Designing a small helical binder against a Duganella adhesin protein E-like domain

The chemical problem at this site is to cover exposed hydrophobic side chains, lying between a strand and a helix, while accommodating the charges and backbone groups around them. The target is a surface-adhesin protein E-like domain-containing protein from Duganella, and the binder is a 69-residue minibinder. All structures and binding effects described here are computed predictions, with no measurements behind them.

Target sequence: MKIPFIFAGLLLVSVNAAADWTKLTTHPGQVEYVDFSTVRTDGALKQIWQLQDFETEKCIGAACYRSIKSLHQYDCKHETSRIKYVVFYAEAMGQGRDLKTLNERELGSDGEFAPVVPGTQGYYEFQGICGTEQKKK

Starting binder: MESVVEDFERVADELKANRLGPSDETVRAVRFLAQLHLKRLEAANAEGDSPELREEIERWRAILRRLEQ

Backbone model:
């Protein structure tokens, strides 16, 4: 009996609600991802989730993690950005138990709004998310 | 960086195929980050031209063309 399975794999992906992690940058020992489906507006800010996935465990005291998610916020009016949250996960790819969450007050300078520096990866994200709209007739 | 370009190819295909229409912010974010990758590869190729770099550059250019339609 032949079973057409053209759509079976697609349905399984949809059911699993897999985060749409897109590889952004590969470094020795870690890969950075972004989830383009998480672009959101929060008041005057726009934001997007990113993920760092480590090849080996990292430990802060007794807490060992394999990945972190970070919420990046952009103030489009003032052209500044910050990290609002960092969430540490026990397993790769943001899986498993969330071990700890740090908010912007716990992240030092990374949690403070600072100018988005031209030429950086963050600047390209800022341009996309905030847009430099020039109206054309 | 084969896996990065493959992921962006997949995302570009998903954005163009998405019947719900992705937000302008989402499409722009993908486009501008693809521009970063292309710019970095073009600079690397100017320092040392290779068939592998030229092939990846063309893949990034195709992604950008697809997102501009």
């Amino acid at each position: 009996m032949k079973i057409p399975f053209i759509f079976a794999g697609l349905l399984l992906v949809s059911v699993n609600a897999a985060a749409d992690w897109t590889k952004l940058t590969t470094h020795p020992g870690q890969v950075e991802y972004v989830d383009f489906s998480t672009v959101r507006t929060d008041g005057a800010l726009k934001q997007i989730w990113q993920l760092q996935d480590f090849e080996t465990e990292k430990c802060i005291g007794a807490a060992c993690y394999r990945s972190i998610k970070s919420l990046h916020q952009y103030d489009c009016k003032h052209e500044t950005s910050r990290i609002k949250y960092v969430v540490f996960y026990a397993e790769a790819m943001g899986q498993g138990r969330d071990l700890k969450t740090l908010n912007e007050r716990e992240l030092g300078s990374d949690g403070e709004f600072a100018p988005v520096v031209p030429g950086t990866q963050g600047y390209y994200e800022f341009q996309g998310i905030c847009g430099t709209e020039q109206k054309k007739k | 960086m084969e896996s990065v370009v493959e992921d962006f190819e997949r995302v570009a295909d998903e954005l163009k195929a998405n019947r719900l229409g992705p937000s302008d912010e989402t499409v722009r974010a993908v486009r501008f980050l693809a521009q970063l990758h292309l710019k970095r590869l073009e600079a690397a190729n100017a320092e040392g031209d290779s068939p592998e770099l030229r092939e990846e550059i063309e893949r990034w250019r195709a992604i950008l063309r697809r997102l501009e339609q």

The binder's first helix lies along target residues Trp21 to Leu24. Its second covers target Phe36 and the helix from Tyr124 to Cys130. Mutations are always in the binder, and each trial is compared with the parent sequence, the best design so far.

Trial 1 changes serine 3 to glycine and leucine 36 to isoleucine. The serine grazes target Lys23, and the leucine rests on target Gln121 and Tyr124. Predicted binding is greatly reduced, with no reliable pose. Branching near the backbone may suit the helix poorly, though glycine could also contribute.

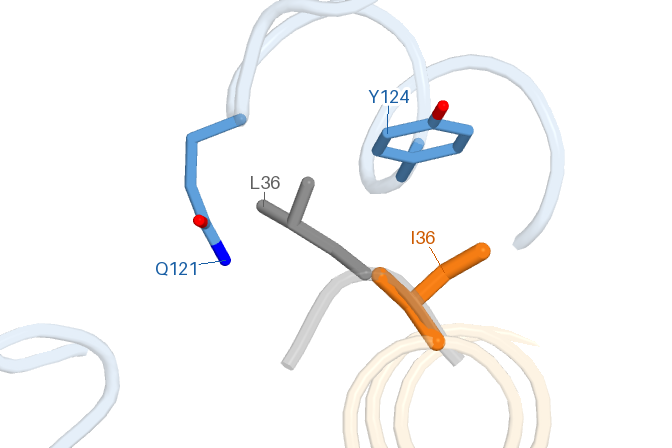
Leucine 36 to isoleucine near target Gln121 and Tyr124, with the old side chain gray, the new one orange and target residues blue. These views use one predicted model apiece and draw its polar contacts as dashes; the text counts only contacts that most of the models share.

Trial 2 takes valine 4 to glutamate and valine 30 to leucine. The first valine touches target Lys23 and Leu24, the second target Phe36. The variant scores far below the parent sequence and cannot be placed confidently. Charge beside a hydrophobic patch and crowding of the target's ring are both plausible causes.

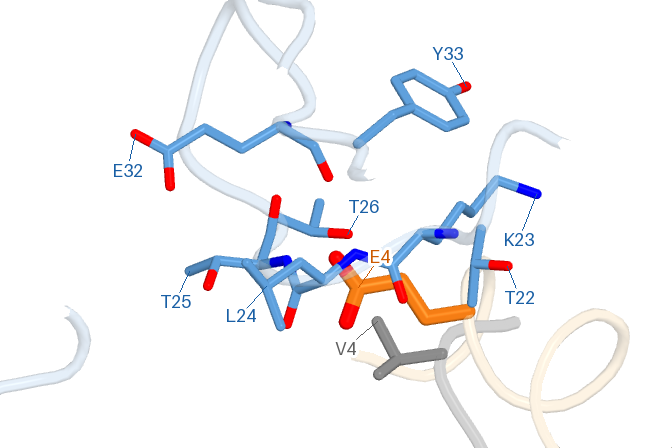
Valine 4 to glutamate near target Lys23 and Leu24.

Trial 3 combines glutamate 25 to phenylalanine with leucine 33 to threonine. The glutamate meets target Val39 and Ile129 and forms a salt bridge with Lys46; the leucine touches target Leu24, Phe36 and Glu125. This design is predicted to bind much worse, and its pose is uncertain. Losing both a charge pair and hydrophobic bulk probably hurts.

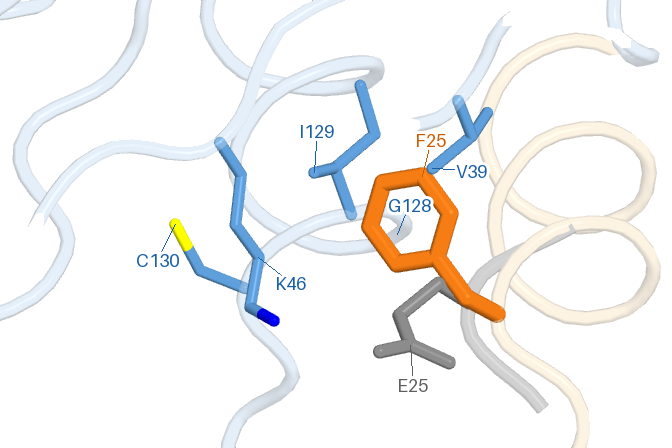
Glutamate 25 to phenylalanine near target Val39, Lys46 and Ile129.

Trial 4 tests aspartate 7 to glutamate and arginine 28 to isoleucine. Both original residues hydrogen-bond to target backbone, the aspartate at Lys23 and the arginine at Gly128 and Ile129. Together the mutations are predicted to diminish binding sharply. No dependable pose emerges to explain why, though isoleucine's side chain cannot hydrogen-bond.

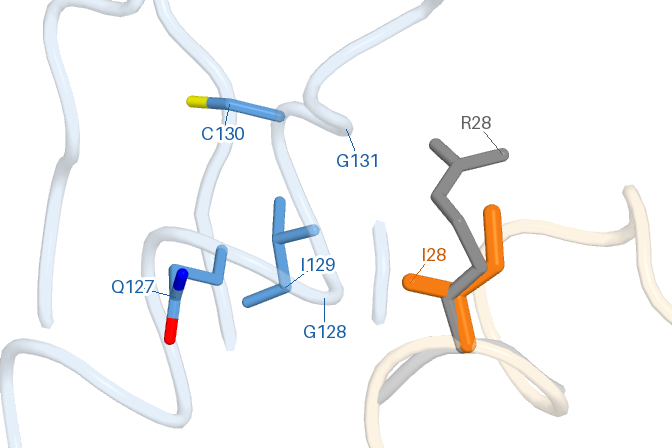
Arginine 28 to isoleucine near target Gly128, Ile129 and Gly131.

In trial 5, the mutations are glutamate 25 to arginine, at the salt bridge with target Lys46, and leucine 36 to phenylalanine, against target Gln121 and Tyr124. Predicted binding is heavily reduced and the placement is unreliable. Arginine may repel the lysine, or the ring may fit badly.

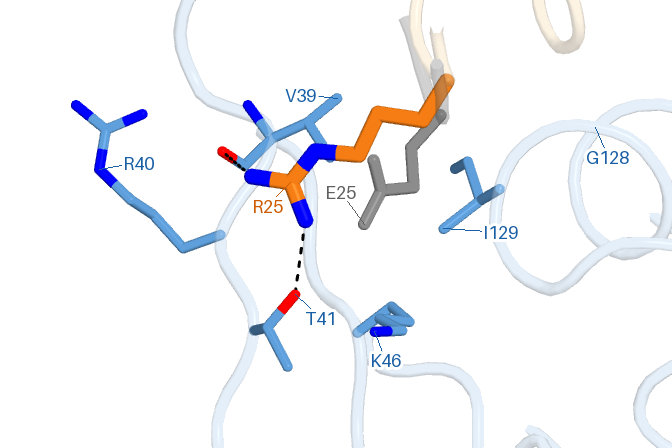
Glutamate 25 to arginine near target Arg40, Thr41 and Lys46.

Trial 6 pairs phenylalanine 8 to isoleucine with glutamate 25 to aspartate. The ring covers target Thr22, Leu24 and Phe36, while the glutamate reaches target Lys46. The pair scores far below the parent sequence, without a trustworthy pose. Both replacements keep their general chemistry but are smaller, so reach may matter.

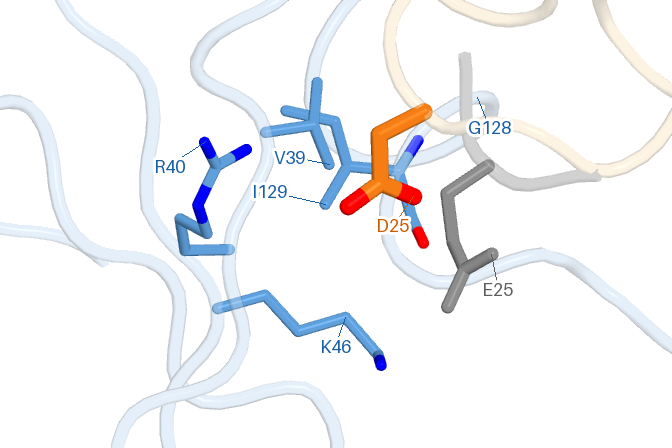
Glutamate 25 to aspartate near target Val39 and Lys46.

Trial 7 changes threonine 26 to isoleucine and leucine 33 to phenylalanine. Both old residues touch target Phe36, and the leucine also meets Leu24 and Glu125. This variant is predicted to bind better and becomes the parent sequence. Binder Ile26 adds target Ser37 and Val39, while binder Phe33 adds target Tyr124, Gly128 and Ile129. The pose shifts, so binder Glu25 gains hydrogen bonds to target Thr41 and binder Arg28 loses its bonds to the target backbone. Fuller hydrophobic coverage probably explains the gain, though neither mutation can claim it alone.

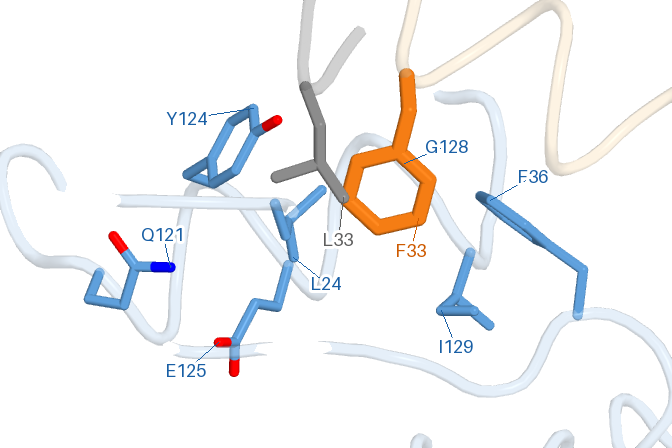
Leucine 33 to phenylalanine among target Leu24, Phe36, Tyr124 and Ile129.

Trial 8 introduces phenylalanine 32 to asparagine and lysine 39 to arginine. The ring currently lies on target Gly128, Cys130 and Gly131, and the lysine pairs with target Glu133. Predicted binding is improved, and both mutations are carried forward. The asparagine hydrogen-bonds to the backbone of target Gly128, and the arginine to target Thr132. Glycine leaves its backbone accessible, which may favor a small polar partner.

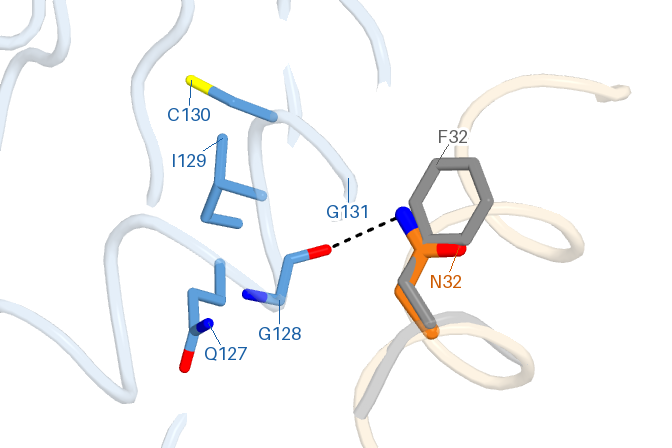
Phenylalanine 32 to asparagine near target Gly128, Cys130 and Gly131.

Trial 9 makes phenylalanine 33 to tyrosine and arginine 39 to glutamine. The ring bridges target Leu24, Phe36 and the Tyr124 helix, and the arginine bonds to target Thr132. The result is predicted to bind far worse. The pose moves, the tyrosine misses target Tyr124, and the glutamine has no lasting partner. A hydroxyl may be hard to accommodate in this largely hydrophobic spot.

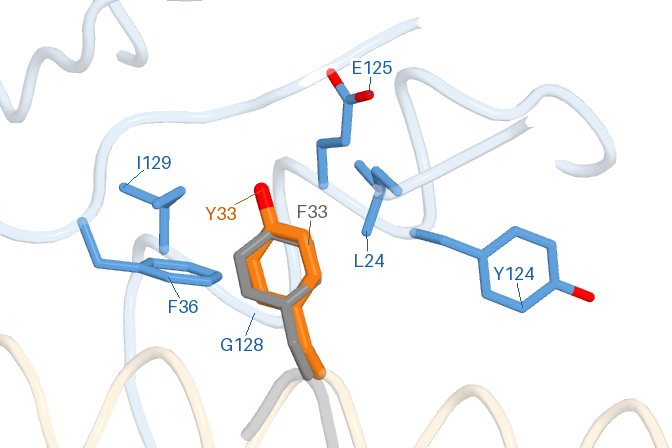
Phenylalanine 33 to tyrosine among target Leu24, Phe36 and Tyr124.

Trial 10 tries valine 4 to leucine, against target Lys23 and Leu24, and phenylalanine 33 to leucine, between the target's strand and helix. These mutations are predicted to diminish binding greatly. Binder Leu4 keeps the same partners, but binder Leu33 loses target Tyr124, Glu125 and Ile129, and binder Phe8 leaves target Leu24. Looser central packing is a likely cause.

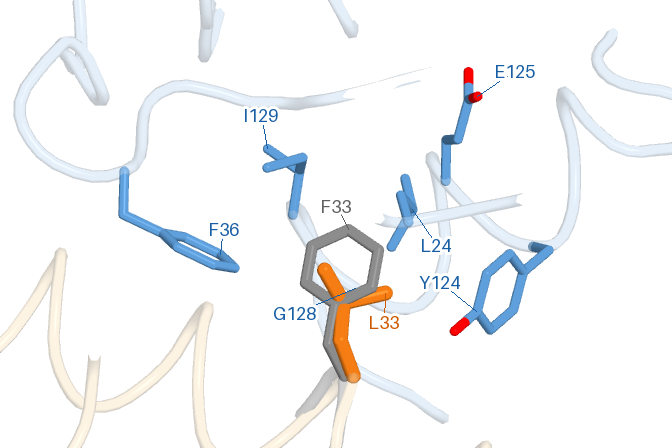
Phenylalanine 33 to leucine among target Leu24, Phe36, Tyr124 and Ile129.

Trial 11 consists of glutamate 14 to aspartate and asparagine 32 to glutamine. The glutamate has no regular partner, while the asparagine bonds to target Gly128. The design scores far below the parent sequence, and its pose is unresolved. The longer amide may overshoot the backbone, and aspartate may weaken the binder's helix.

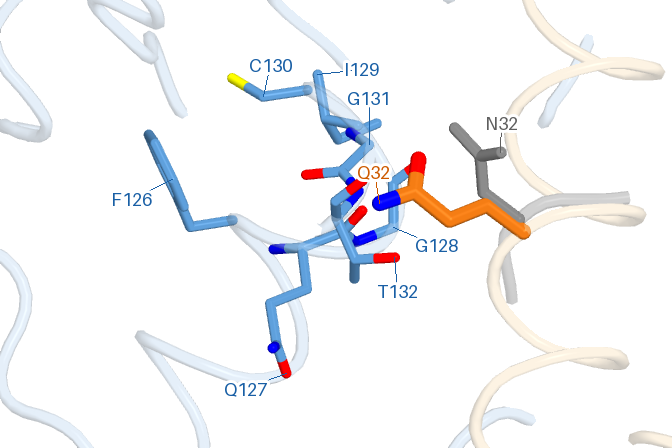
Asparagine 32 to glutamine near target Gly128 and Ile129.

Trial 12 brings methionine 1 to isoleucine, serine 3 to aspartate and glutamate 25 to leucine. The first two residues only brush target Lys23, whereas the glutamate engages target Val39, Arg40, Thr41 and Lys46. Predicted binding is much reduced, with no convincing placement. Leucine's inability to make the glutamate's polar bonds is the likeliest explanation.

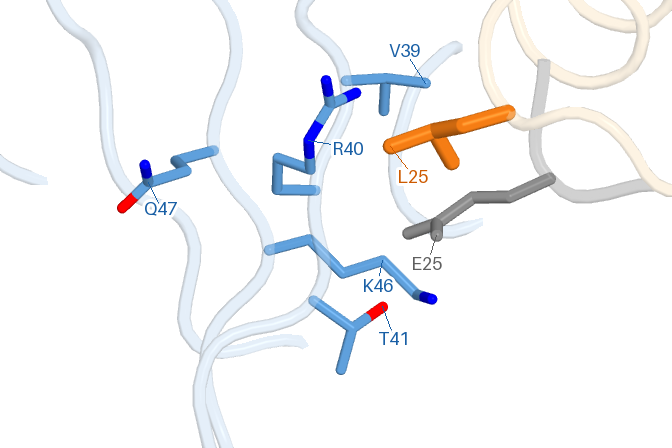
Glutamate 25 to leucine near target Arg40, Thr41 and Lys46.

Trial 13 changes glutamate 14 to methionine, at a position without steady contacts, and isoleucine 26 to tyrosine, against target Phe36, Ser37 and Val39. The variant is predicted to bind worse. Methionine just skims target Asp20, and tyrosine loses target Val39, suggesting that the flat ring fits less snugly.

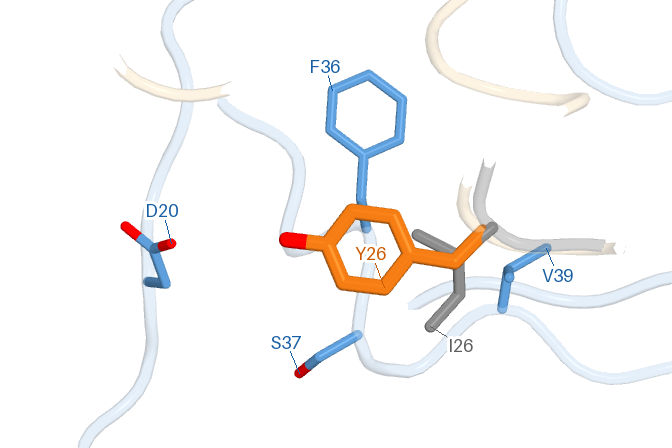
Isoleucine 26 to tyrosine near target Phe36, Ser37 and Val39.

Trial 14 joins valine 4 to glutamine with aspartate 7 to tyrosine. The valine touches target Lys23 and Leu24; the aspartate touches target Thr22 and bonds to the Lys23 backbone. This combination scores far below the parent sequence. Glutamine takes over that backbone bond and tyrosine reaches target Phe36, but the pose shifts and binder Phe8 loses target Thr22 and Leu24. The new contacts apparently fail to compensate.

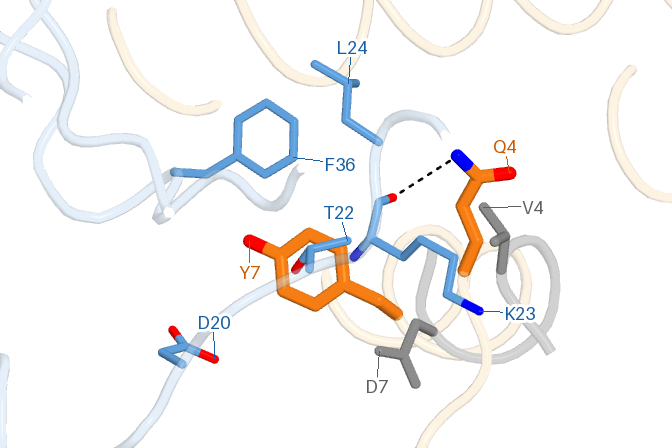
Aspartate 7 to tyrosine and valine 4 to glutamine near target Thr22, Lys23, Leu24 and Phe36.

Trial 15 tests valine 4 to isoleucine, glutamate 14 to glutamine and arginine 39 to glutamine. The valine meets target Lys23 and Leu24, the glutamate is free, and the arginine bonds to target Thr132. Predicted binding is essentially unchanged, so the parent sequence stays. Isoleucine keeps valine's contacts, neither glutamine finds a partner, and binder Glu25 loses its salt bridge. Arginine thus looks dispensable, pointing toward tyrosine as the problem in trial 9.

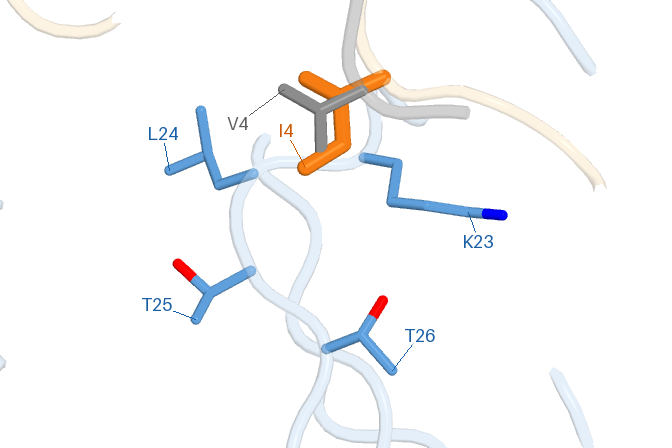
Valine 4 to isoleucine near target Lys23 and Leu24.

Trial 16 combines aspartate 7 to serine, isoleucine 26 to threonine and phenylalanine 33 to valine. The aspartate lies along target Thr22 and Lys23, and the other two flank target Phe36. The set is predicted to diminish binding. Serine retains the backbone bond and threonine makes one to target Phe36, but threonine and valine now touch only that residue. Lost coverage probably hurts, although the contacts do not explain why the drop is milder than in trial 10.

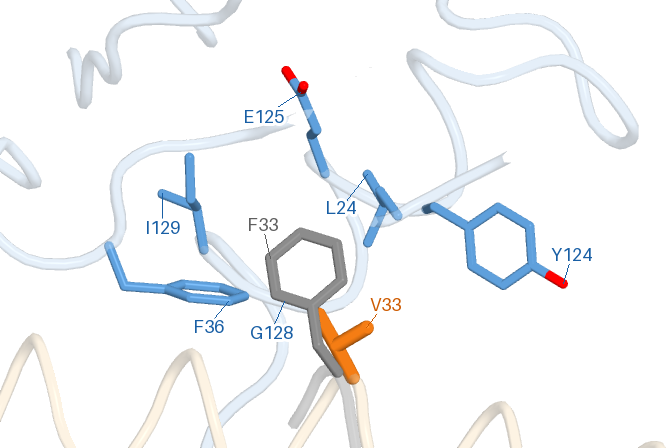
Phenylalanine 33 to valine among target Leu24, Phe36 and Ile129.

Trial 17 makes methionine 1 to glutamine, glutamate 14 to tyrosine and phenylalanine 33 to alanine. The methionine grazes target Lys23, the glutamate is unpaired, and the ring spans target Leu24, Phe36 and Ile129. The design is predicted to bind much worse and has no credible pose. Alanine presumably leaves a central gap.

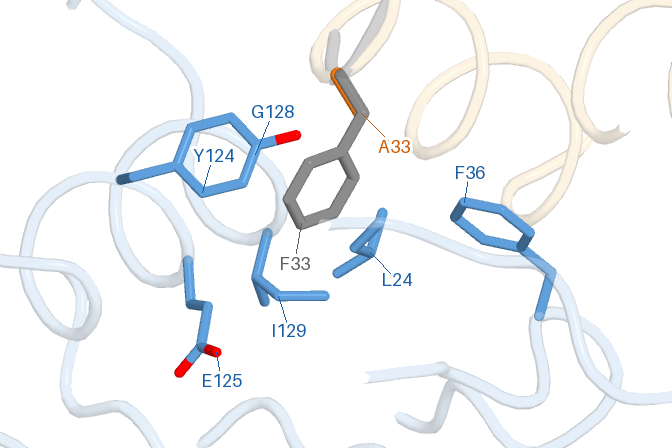
Phenylalanine 33 to alanine among target Leu24, Phe36 and Ile129.

Trial 18 changes aspartate 7 to alanine, valine 11 to alanine and glutamate 14 to lysine. The aspartate bonds to the target's Lys23 backbone, the valine rests on target Thr22, and the glutamate has no stable contact. Together they are predicted to boost binding, and all are kept. Binder Lys14 and Arg10 both form salt bridges with target Asp20, while the alanines make lighter contacts and binder Glu25 loses target Lys46. Better charge matching is a plausible reason, perhaps helped by alanine's preference for helices.

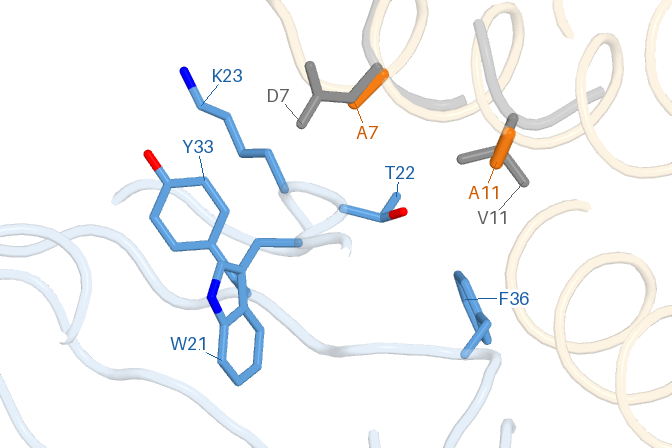
Aspartate 7 to alanine and valine 11 to alanine near target Thr22 and Lys23.

The best design is this last one, carrying the mutations of trials 7, 8 and 18. It scores far above the start, with a confidently predicted interface.

Final binder: MESVVEAFERAADKLKANRLGPSDEIVRAVRNFAQLHLRRLEAANAEGDSPELREEIERWRAILRRLEQ

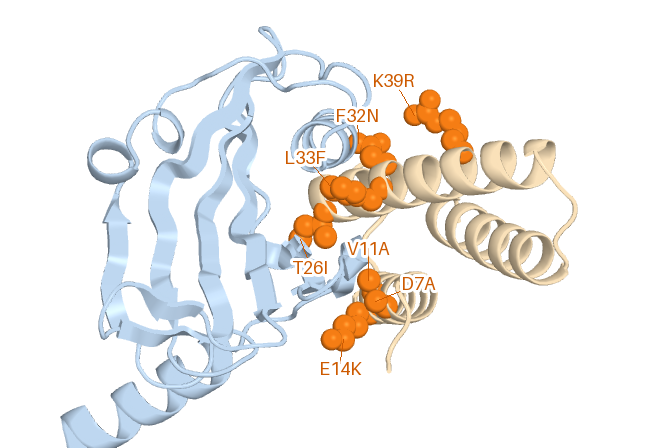
The final complex, with the target pale blue, the binder pale orange and side chains that differ from the start as orange spheres.

The predictions favor a hydrophobic center over target Leu24, Phe36 and Ile129, built from binder Phe8, Ile26 and Phe33 and supported by Val4, Ala29, Val30 and Leu36. Around it, they favor binder Asn32 against the target's Gly128 backbone, binder Glu25 beside target Thr41, and binder Arg10 and Lys14 facing target Asp20. Binder positions 7 and 11 can be small, and position 39 appears tolerant.

They disfavor designs that shrink or hydroxylate binder Phe33, replace Glu25, lengthen Asn32, put tyrosine at 26 or make position 4 polar. Because every trial combines mutations, these preferences for individual positions remain inferences.